The target was the sulfurtransferase complex subunit TusC, from Idiomarinaceae.

Target sequence: MTMKRIAILQCSAARDSATEALDIALALASFDYPVQLILSDEAVKSLLNQPSKRYAMLELLDAEPIAISSTNITDTTALPANIDTVIVSPQQLKHHLNQFDEVLQFS

Starting nanobody, numbered sequentially along the chain: QLQLVESGGGLVQAGGSMRLSCAASGFTDGSILGWHRQAPGKQRELVAKIFLALIQYDDSVKGRFTISRDNTKNTVYLQMNSLKVEDTAVYYCAAIDFNSEDMPIYWGQGTQVTVSS

Predicted complex (target, then binder):
């Protein structure tokens, strides 16, 4: 049986929303779901200014690299080197999301 | 204070049933709770784990064991049916705490389950 591929779309850097999105992404990865945390626009701030050490756990649990979809962050050099990330332009975000079986949104 | 306390272990005949309980004081809905077991001379291995609606079982216990969680009592259960001699082990309650930055695994003291033929 093939596991559903799940996207966790975070649209806000609000602390409670960011924590909930990361908790769900980590739990899904811990249960061997193919999962990607996707940070769109303002949510990218969650990786700036002393981000939680827990973001790096996603890679250790074999989650997909954190996708960054922001007009202000166009490459990974501005992001912490110890957190596995990829860039998905805002133009490409809708197409990218269509590749997942489920998208859970956190605002 | 974070604490895991197991109960319910003991001696049971093969084919029988047993229910283990774990009081998971201080752990929230944002924690993964589960059961591991360690048979004599073997490594500790995952039996089952639960997070919200997500449940995973080791293949060796699928269909025989059921994990469940009562959030009002902050307790996780393991219902073990159709027990086999190879299920004999010390069973440990485990929790992963997402609120801590390094996500440590917390362990209970363990409860002995012995399945006799």
């Amino acid at each position: 049986m093939t596991m559903k591929r799940i996207a966790i779309l975070q649209c806000s850097a609000a602390r409670d929303s960011a924590t909930e999105a990361l908790d769900i992404a980590l739990a899904l990865a811990s249960f061997d779901y193919p999962v990607q945390l996707i940070l769109s626009d303002e949510a990218v701030k969650s990786l700036l200014n002393q981000p939680s050490k827990r973001y790096a756990m996603l890679e250790l649990l074999d989650a997909e690299p954190i996708a960054i979809s922001s007009t202000n962050i166009t490459d990974t050099t501005a992001l912490p080197a110890n957190i596995d990330t990829v860039i998905v332009s805002p133009q490409q975000l809708k197409h990218h999301l269509n590749q997942f079986d489920e998208v859970l949104q956190f605002s | 204070q974070l604490q895991l306390v197991e109960s319910g272990g003991g001696l049971v005949q093969a084919g029988g049933s047993m229910r283990l309980s774990c009081a998971a004081s201080g752990f929230t809905d944002g924690s993964i709770l589960g059961w591991h077991r360690q048979a004599p001379g073997k490594q500790r291995e995952l039996v089952a784990k639960i997070f919200l609606a997500l449940i995973q079982y080791d293949d060796s216990v699928k269909g025989r064991f059921t994990i469940s969680r009562d959030n009002t009592k902050n307790t996780v259960y393991l219902q073990m049916n159709s027990l086999k001699v190879e299920d004999t082990a010390v069973y440990y309650c485990a929790a992963i705490d997402f609120n801590s930055e390094d996500m440590p695994i917390y362990w209970g003291q363990g409860t002995q389950v012995t399945v006799s033929s």

Every structure and binding outcome here was predicted by computation, and none was measured.

The first mutant, K49→S/M103→R, scored below the starting design. The binder's K49, in CDR2, had hydrogen-bonded to the backbone of target S30 and leaned on F31, while its M103, in CDR3, had rested against target L26, R54 and M57. Serine may have been too short, or arginine too charged for that patch, but the mutant could not be placed reliably.

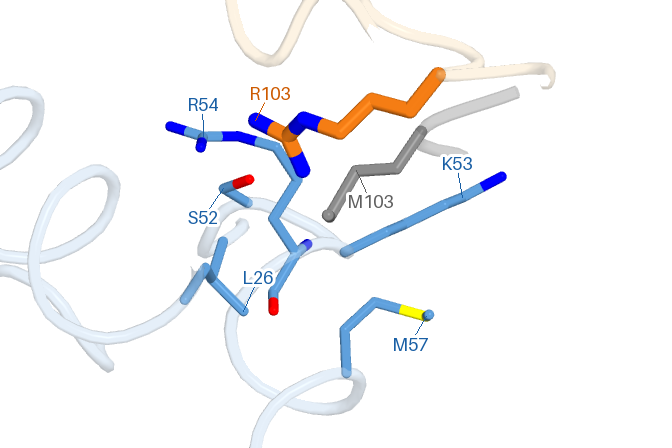
M103→R laid onto the earlier pose near target L26, R54 and M57, with the old side chain gray, the new one orange and target residues blue. Each close-up shows one of several predicted models, with close polar atoms joined by dashes; the discussion ignores those that don't recur across predictions.

With N99→R/M103→L, predicted binding was about unchanged, and the start remained the running best. Binder position 99 made no lasting contact as either residue. Leucine at 103 kept target M57 but gave up L26 and R54, a loss that was either cheap or offset by the other mutation.

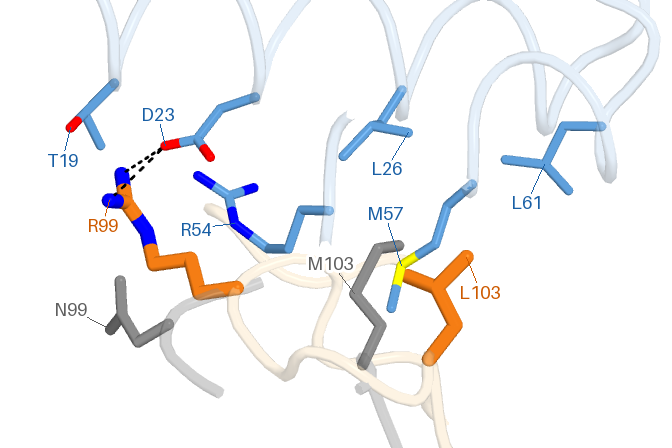
N99→R/M103→L beside target D23, L26, R54 and M57.

L52→V/L54→F was predicted to impair binding. In CDR2, L52 had only grazed target I24, whereas L54 had nestled among target L28, F31 and Y33. A rigid aromatic ring may not have fitted there, though no dependable pose emerged to show it.

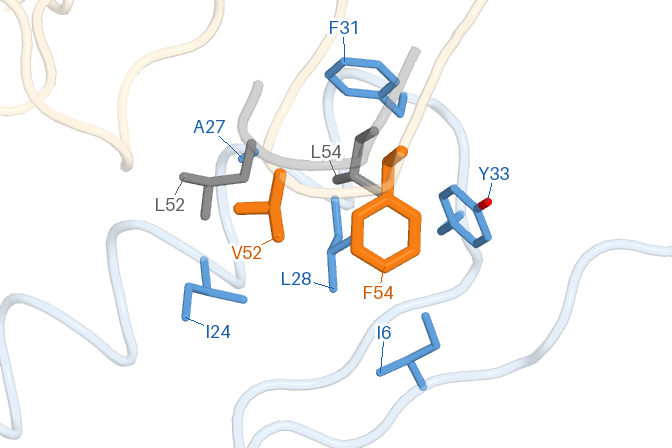
L52→V/L54→F with target I24, L28, F31 and Y33.

Next came I55→S/M103→L, a poorer predicted binder than the running best, with an uncertain placement. The binder's I55, in CDR2, had merely brushed target F31. Since M103→L had been tolerated in another pairing, suspicion fell on the serine, but so light a contact did not explain the loss.

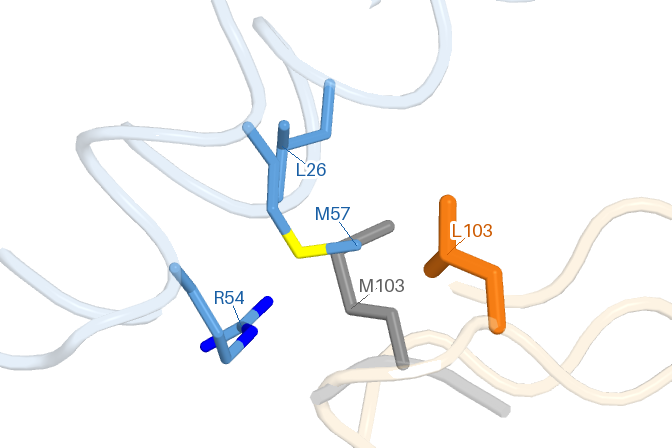
M103→L near target L26, R54 and M57.

For F51→P/L52→N, the predicted effect was negative. The ring of binder F51 had covered target I24, A27 and F31, and the mutant found no convincing pose. Proline removed that ring and may also have distorted CDR2, while asparagine made the neighboring position polar.

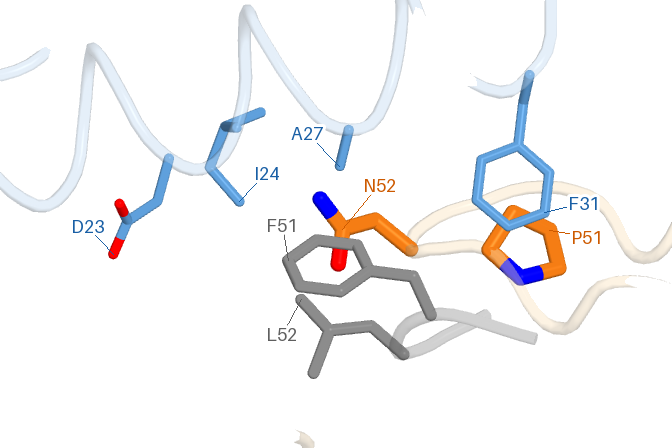
F51→P/L52→N overlaid on the earlier pose, with target I24, A27 and F31.

I32→N/I55→T was inferior by the score. The binder's I32, in CDR1, had sat against target F31, which binder I55 also touched lightly. Polar replacements plausibly made poorer partners for that ring, although their contacts could not be modelled with confidence.

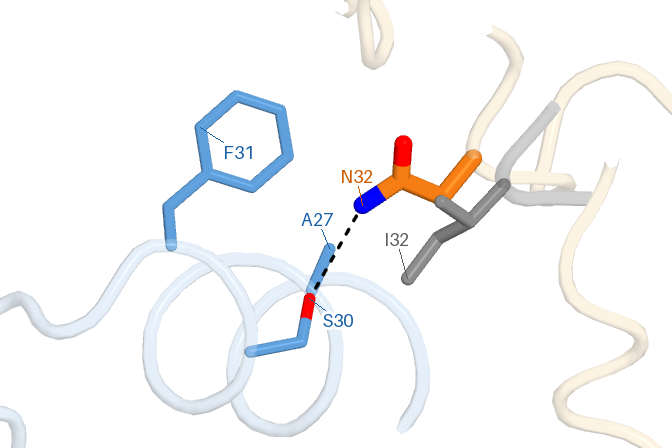
I32→N alongside target A27, S30 and F31.

The single mutation L54→V scored below the running best. It left no trustworthy pose, and here the loss belonged to one position. Valine is hydrophobic but shorter than leucine and branched nearer the backbone, which suggested that fitting against target L28, F31 and Y33 took leucine's reach and shape.

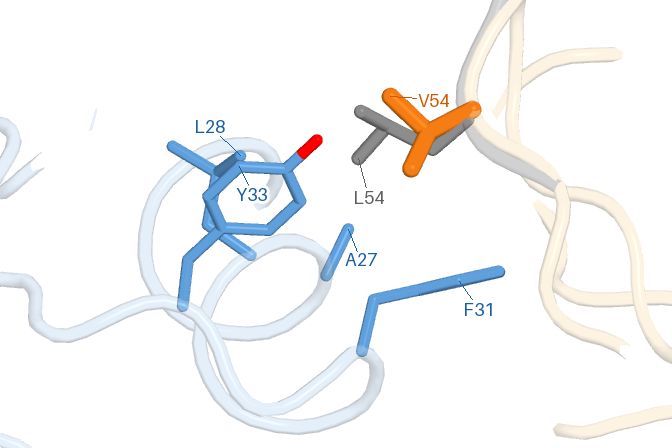
L54→V set on the earlier pose among target L28, F31 and Y33.

F51→G/F98→L was predicted to impair binding. Glycine erased the binder side chain that had met target I24, A27 and F31. In CDR3, F98 had lain along target D23, L26 and A27, with a backbone hydrogen bond to target R54. The new pose was unresolved, and the two effects could not be separated.

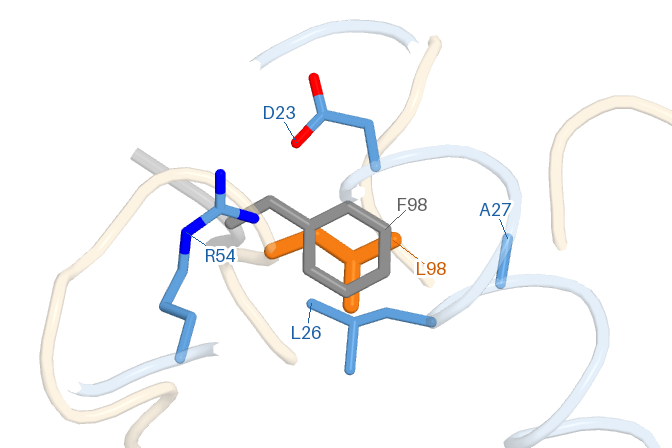
F98→L with target D23, L26, A27 and R54.

L52→R/Q56→R scored level with the running best and was not kept. Binder R52 formed a salt bridge with target E20. At CDR2 position 56, arginine stayed against target F31, added a hydrogen bond to its backbone, and replaced glutamine's hydrogen bond to target D32 with a salt bridge. Perhaps the cost of taking these charges out of water cancelled their attraction.

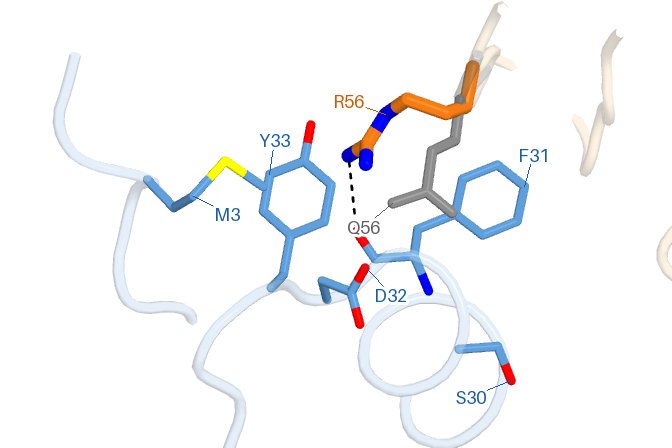
Q56→R next to target F31 and D32.

The predicted effect of I55→L/F98→T was negative. No reliable pose remained, but small, polar threonine would probably have covered less of the target helix at D23, L26 and A27 than phenylalanine had. A contribution from binder position 55 could not be excluded.

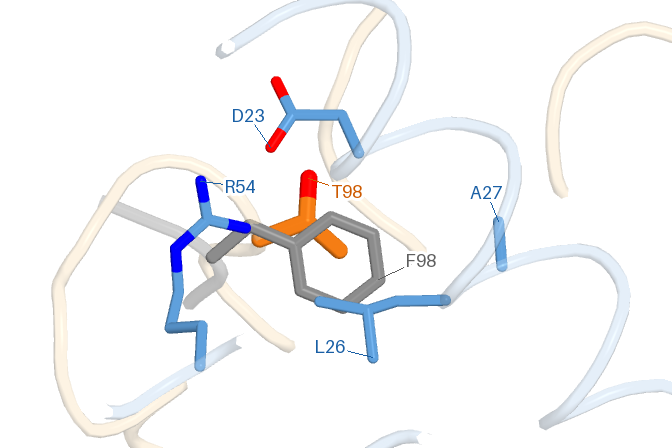
F98→T facing target D23, L26, A27 and R54.

F98→M alone was a far better predicted binder and became the running best. Methionine kept the contact with target A27 and the backbone hydrogen bond to R54, while letting go of D23 and L26. Elsewhere, binder L54 reached target A27, binder E101 gained a salt bridge with target K53, and binder M103 reached target L61. A slimmer, more flexible side chain seemed to let both loops settle more snugly.

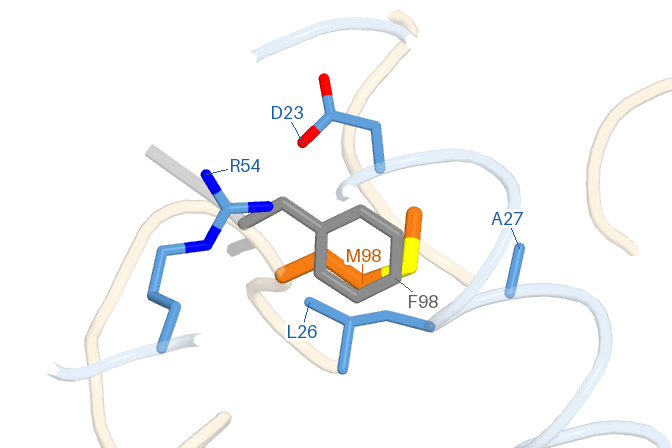
F98→M beside target D23, L26, A27 and R54.

On that background, L52→I/M103→V scored far below the running best. Binder L52 had hardly touched target I24, but binder M103 had spanned target L26, M57 and L61. Valine's short reach was therefore the likelier cause, though the mutations came together and the mutant could not be confidently positioned.

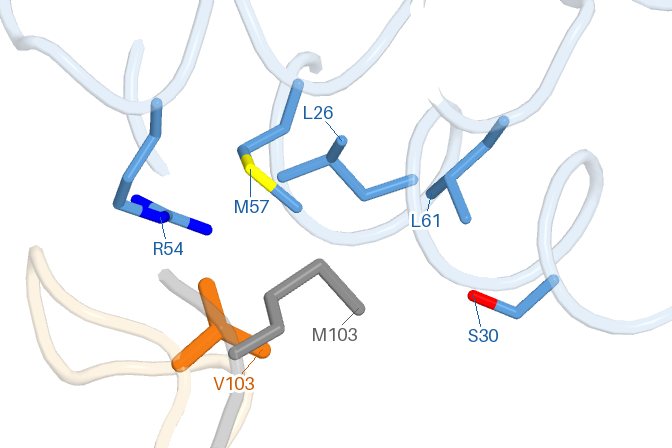
M103→V near target L26, M57 and L61.

M98→L/M103→F was far inferior by the score. Leucine retained target A27 and the backbone hydrogen bond to R54, and phenylalanine still met target L26, M57 and L61. The contacts thus offered no explanation. One possibility was that a stiff ring at 103 touched the same partners with a poorer fit.

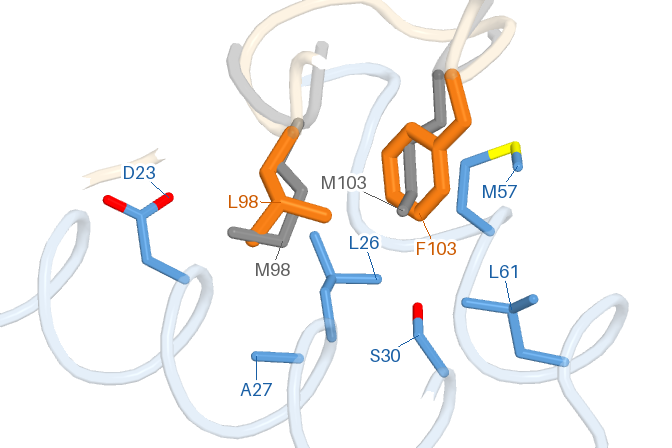
M98→L/M103→F with target L26, A27, M57 and L61.

G30→N/N99→R was predicted to improve binding, and both mutations were carried forward. In CDR1, position 30 went from no lasting contact to grazing target D23. Binder N99 had only skimmed target D23 and R54, whereas arginine lay against D23 and formed a salt bridge with it, despite the nearby positive charge of target R54. That bridge, absent when arginine was tried alongside binder F98 and L103, was a plausible source of the gain.

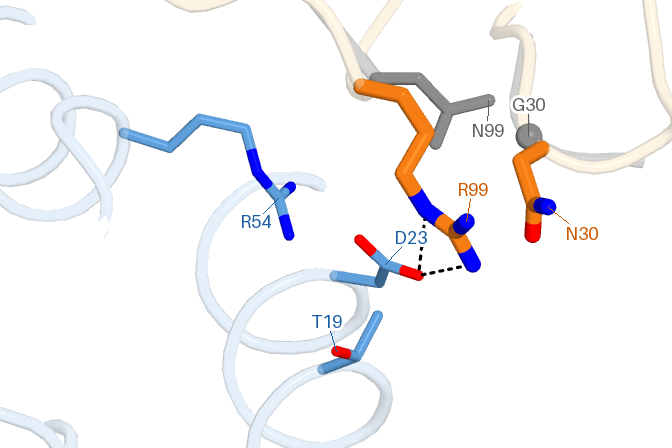
G30→N/N99→R beside target T19, D23 and R54.

R99→K/E101→D made little difference to the score, so the running best stood. Lysine lost the salt bridge to target D23, and aspartate stayed against target K53 but lost the bridge there. Giving up both so cheaply argued that neither was essential, and that positive charge at 99 might suffice without a specific pairing.

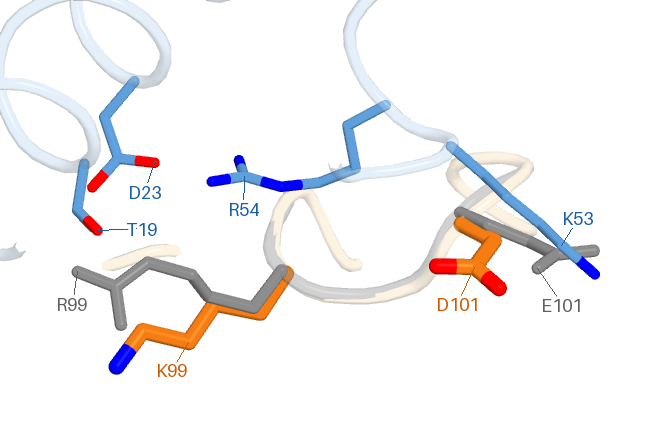
R99→K/E101→D with target D23, K53 and R54.

K49→L/Q56→K was a far poorer predicted binder, with no credible pose. Both original binder residues had flanked target F31, with K49 hydrogen-bonding to the backbone of target S30 and Q56 to target D32. A leucine side chain cannot donate a hydrogen bond, which may have mattered, but the lysine at 56 could have shared the blame.

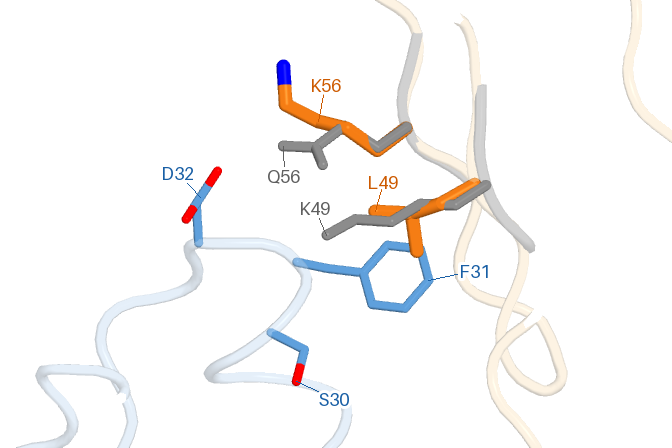
K49→L/Q56→K superimposed on the earlier pose near target S30, F31 and D32.

N30→S/M98→L scored above the running best and replaced it. Serine gave up the faint touch on target D23. Leucine added target L26 while keeping A27 and the backbone hydrogen bond to R54, so fuller hydrophobic contact may have helped, though it was not tested alone. Its success here also pointed toward F51→G and M103→F as the liabilities in the earlier mutants carrying L98.

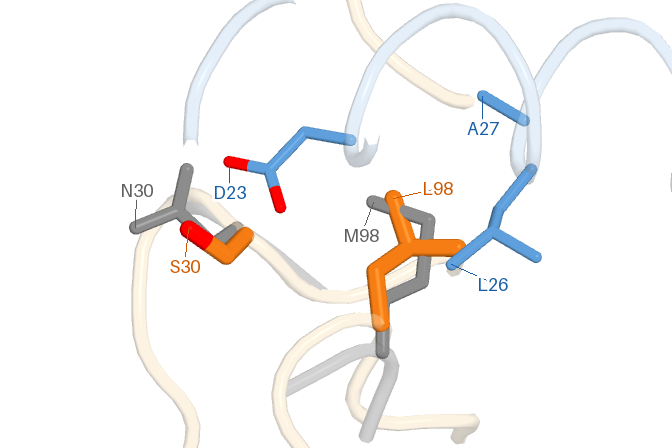
N30→S/M98→L alongside target D23, L26 and A27.

For R99→E/D102→G, the predicted effect was negative. Binder R99 had rested on target T19 and D23 and formed a salt bridge with the latter, whereas glutamate put a negative charge beside that aspartate. Repulsion was the natural reading. Binder position 102 only brushed target M57 before and after, although glycine might also have loosened CDR3.

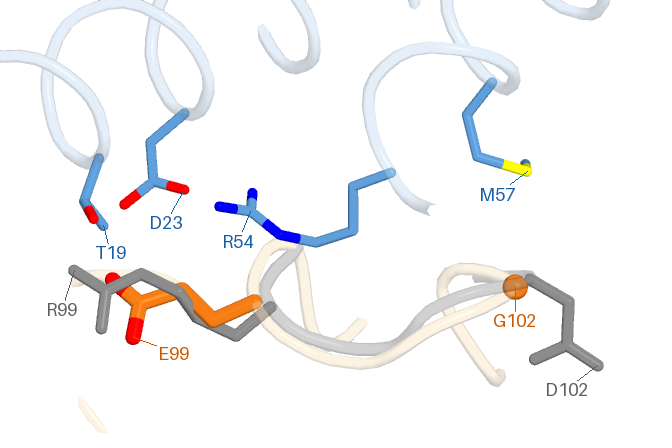
R99→E/D102→G near target T19, D23, R54 and M57.

The best design overall carried G30→S/F98→L/N99→R relative to the start. It was a far better predicted binder than the starting nanobody, and its interface was modelled with confidence.

Its sequence: QLQLVESGGGLVQAGGSMRLSCAASGFTDSSILGWHRQAPGKQRELVAKIFLALIQYDDSVKGRFTISRDNTKNTVYLQMNSLKVEDTAVYYCAAIDLRSEDMPIYWGQGTQVTVSS

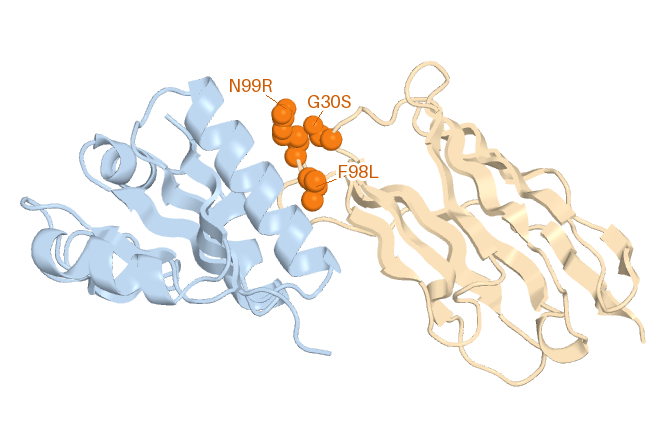
The whole final complex, with the target pale blue, the binder pale orange and the side chains that differ from the start as orange spheres.

Taken together, the predictions favored a hydrophobic surround for target F31, built from binder I32, F51 and L54, with the latter two also covering target A27. At its edge, binder K49 and Q56 supplied hydrogen bonds to the target's S30 backbone and to D32, and arginine was tolerated at 56. The case for leucine at 54 was the most direct, since the other positions were changed only in pairs.

In CDR3, the predictions favored a medium-sized, nonaromatic hydrophobic residue at 98, methionine or leucine, against target A27, and a long, flexible methionine at 103 across target L26, M57 and L61. They leaned toward a positive side chain at 99, near target D23, although added salt bridges did not reliably raise the score.

The changes to avoid, judged mostly from paired mutations, were polar residues at binder positions 32 and 55, loss of the lysine at 49 or the ring at 51, valine or phenylalanine at 54, threonine at 98, a negative charge at 99, and a short, aromatic or charged side chain at 103.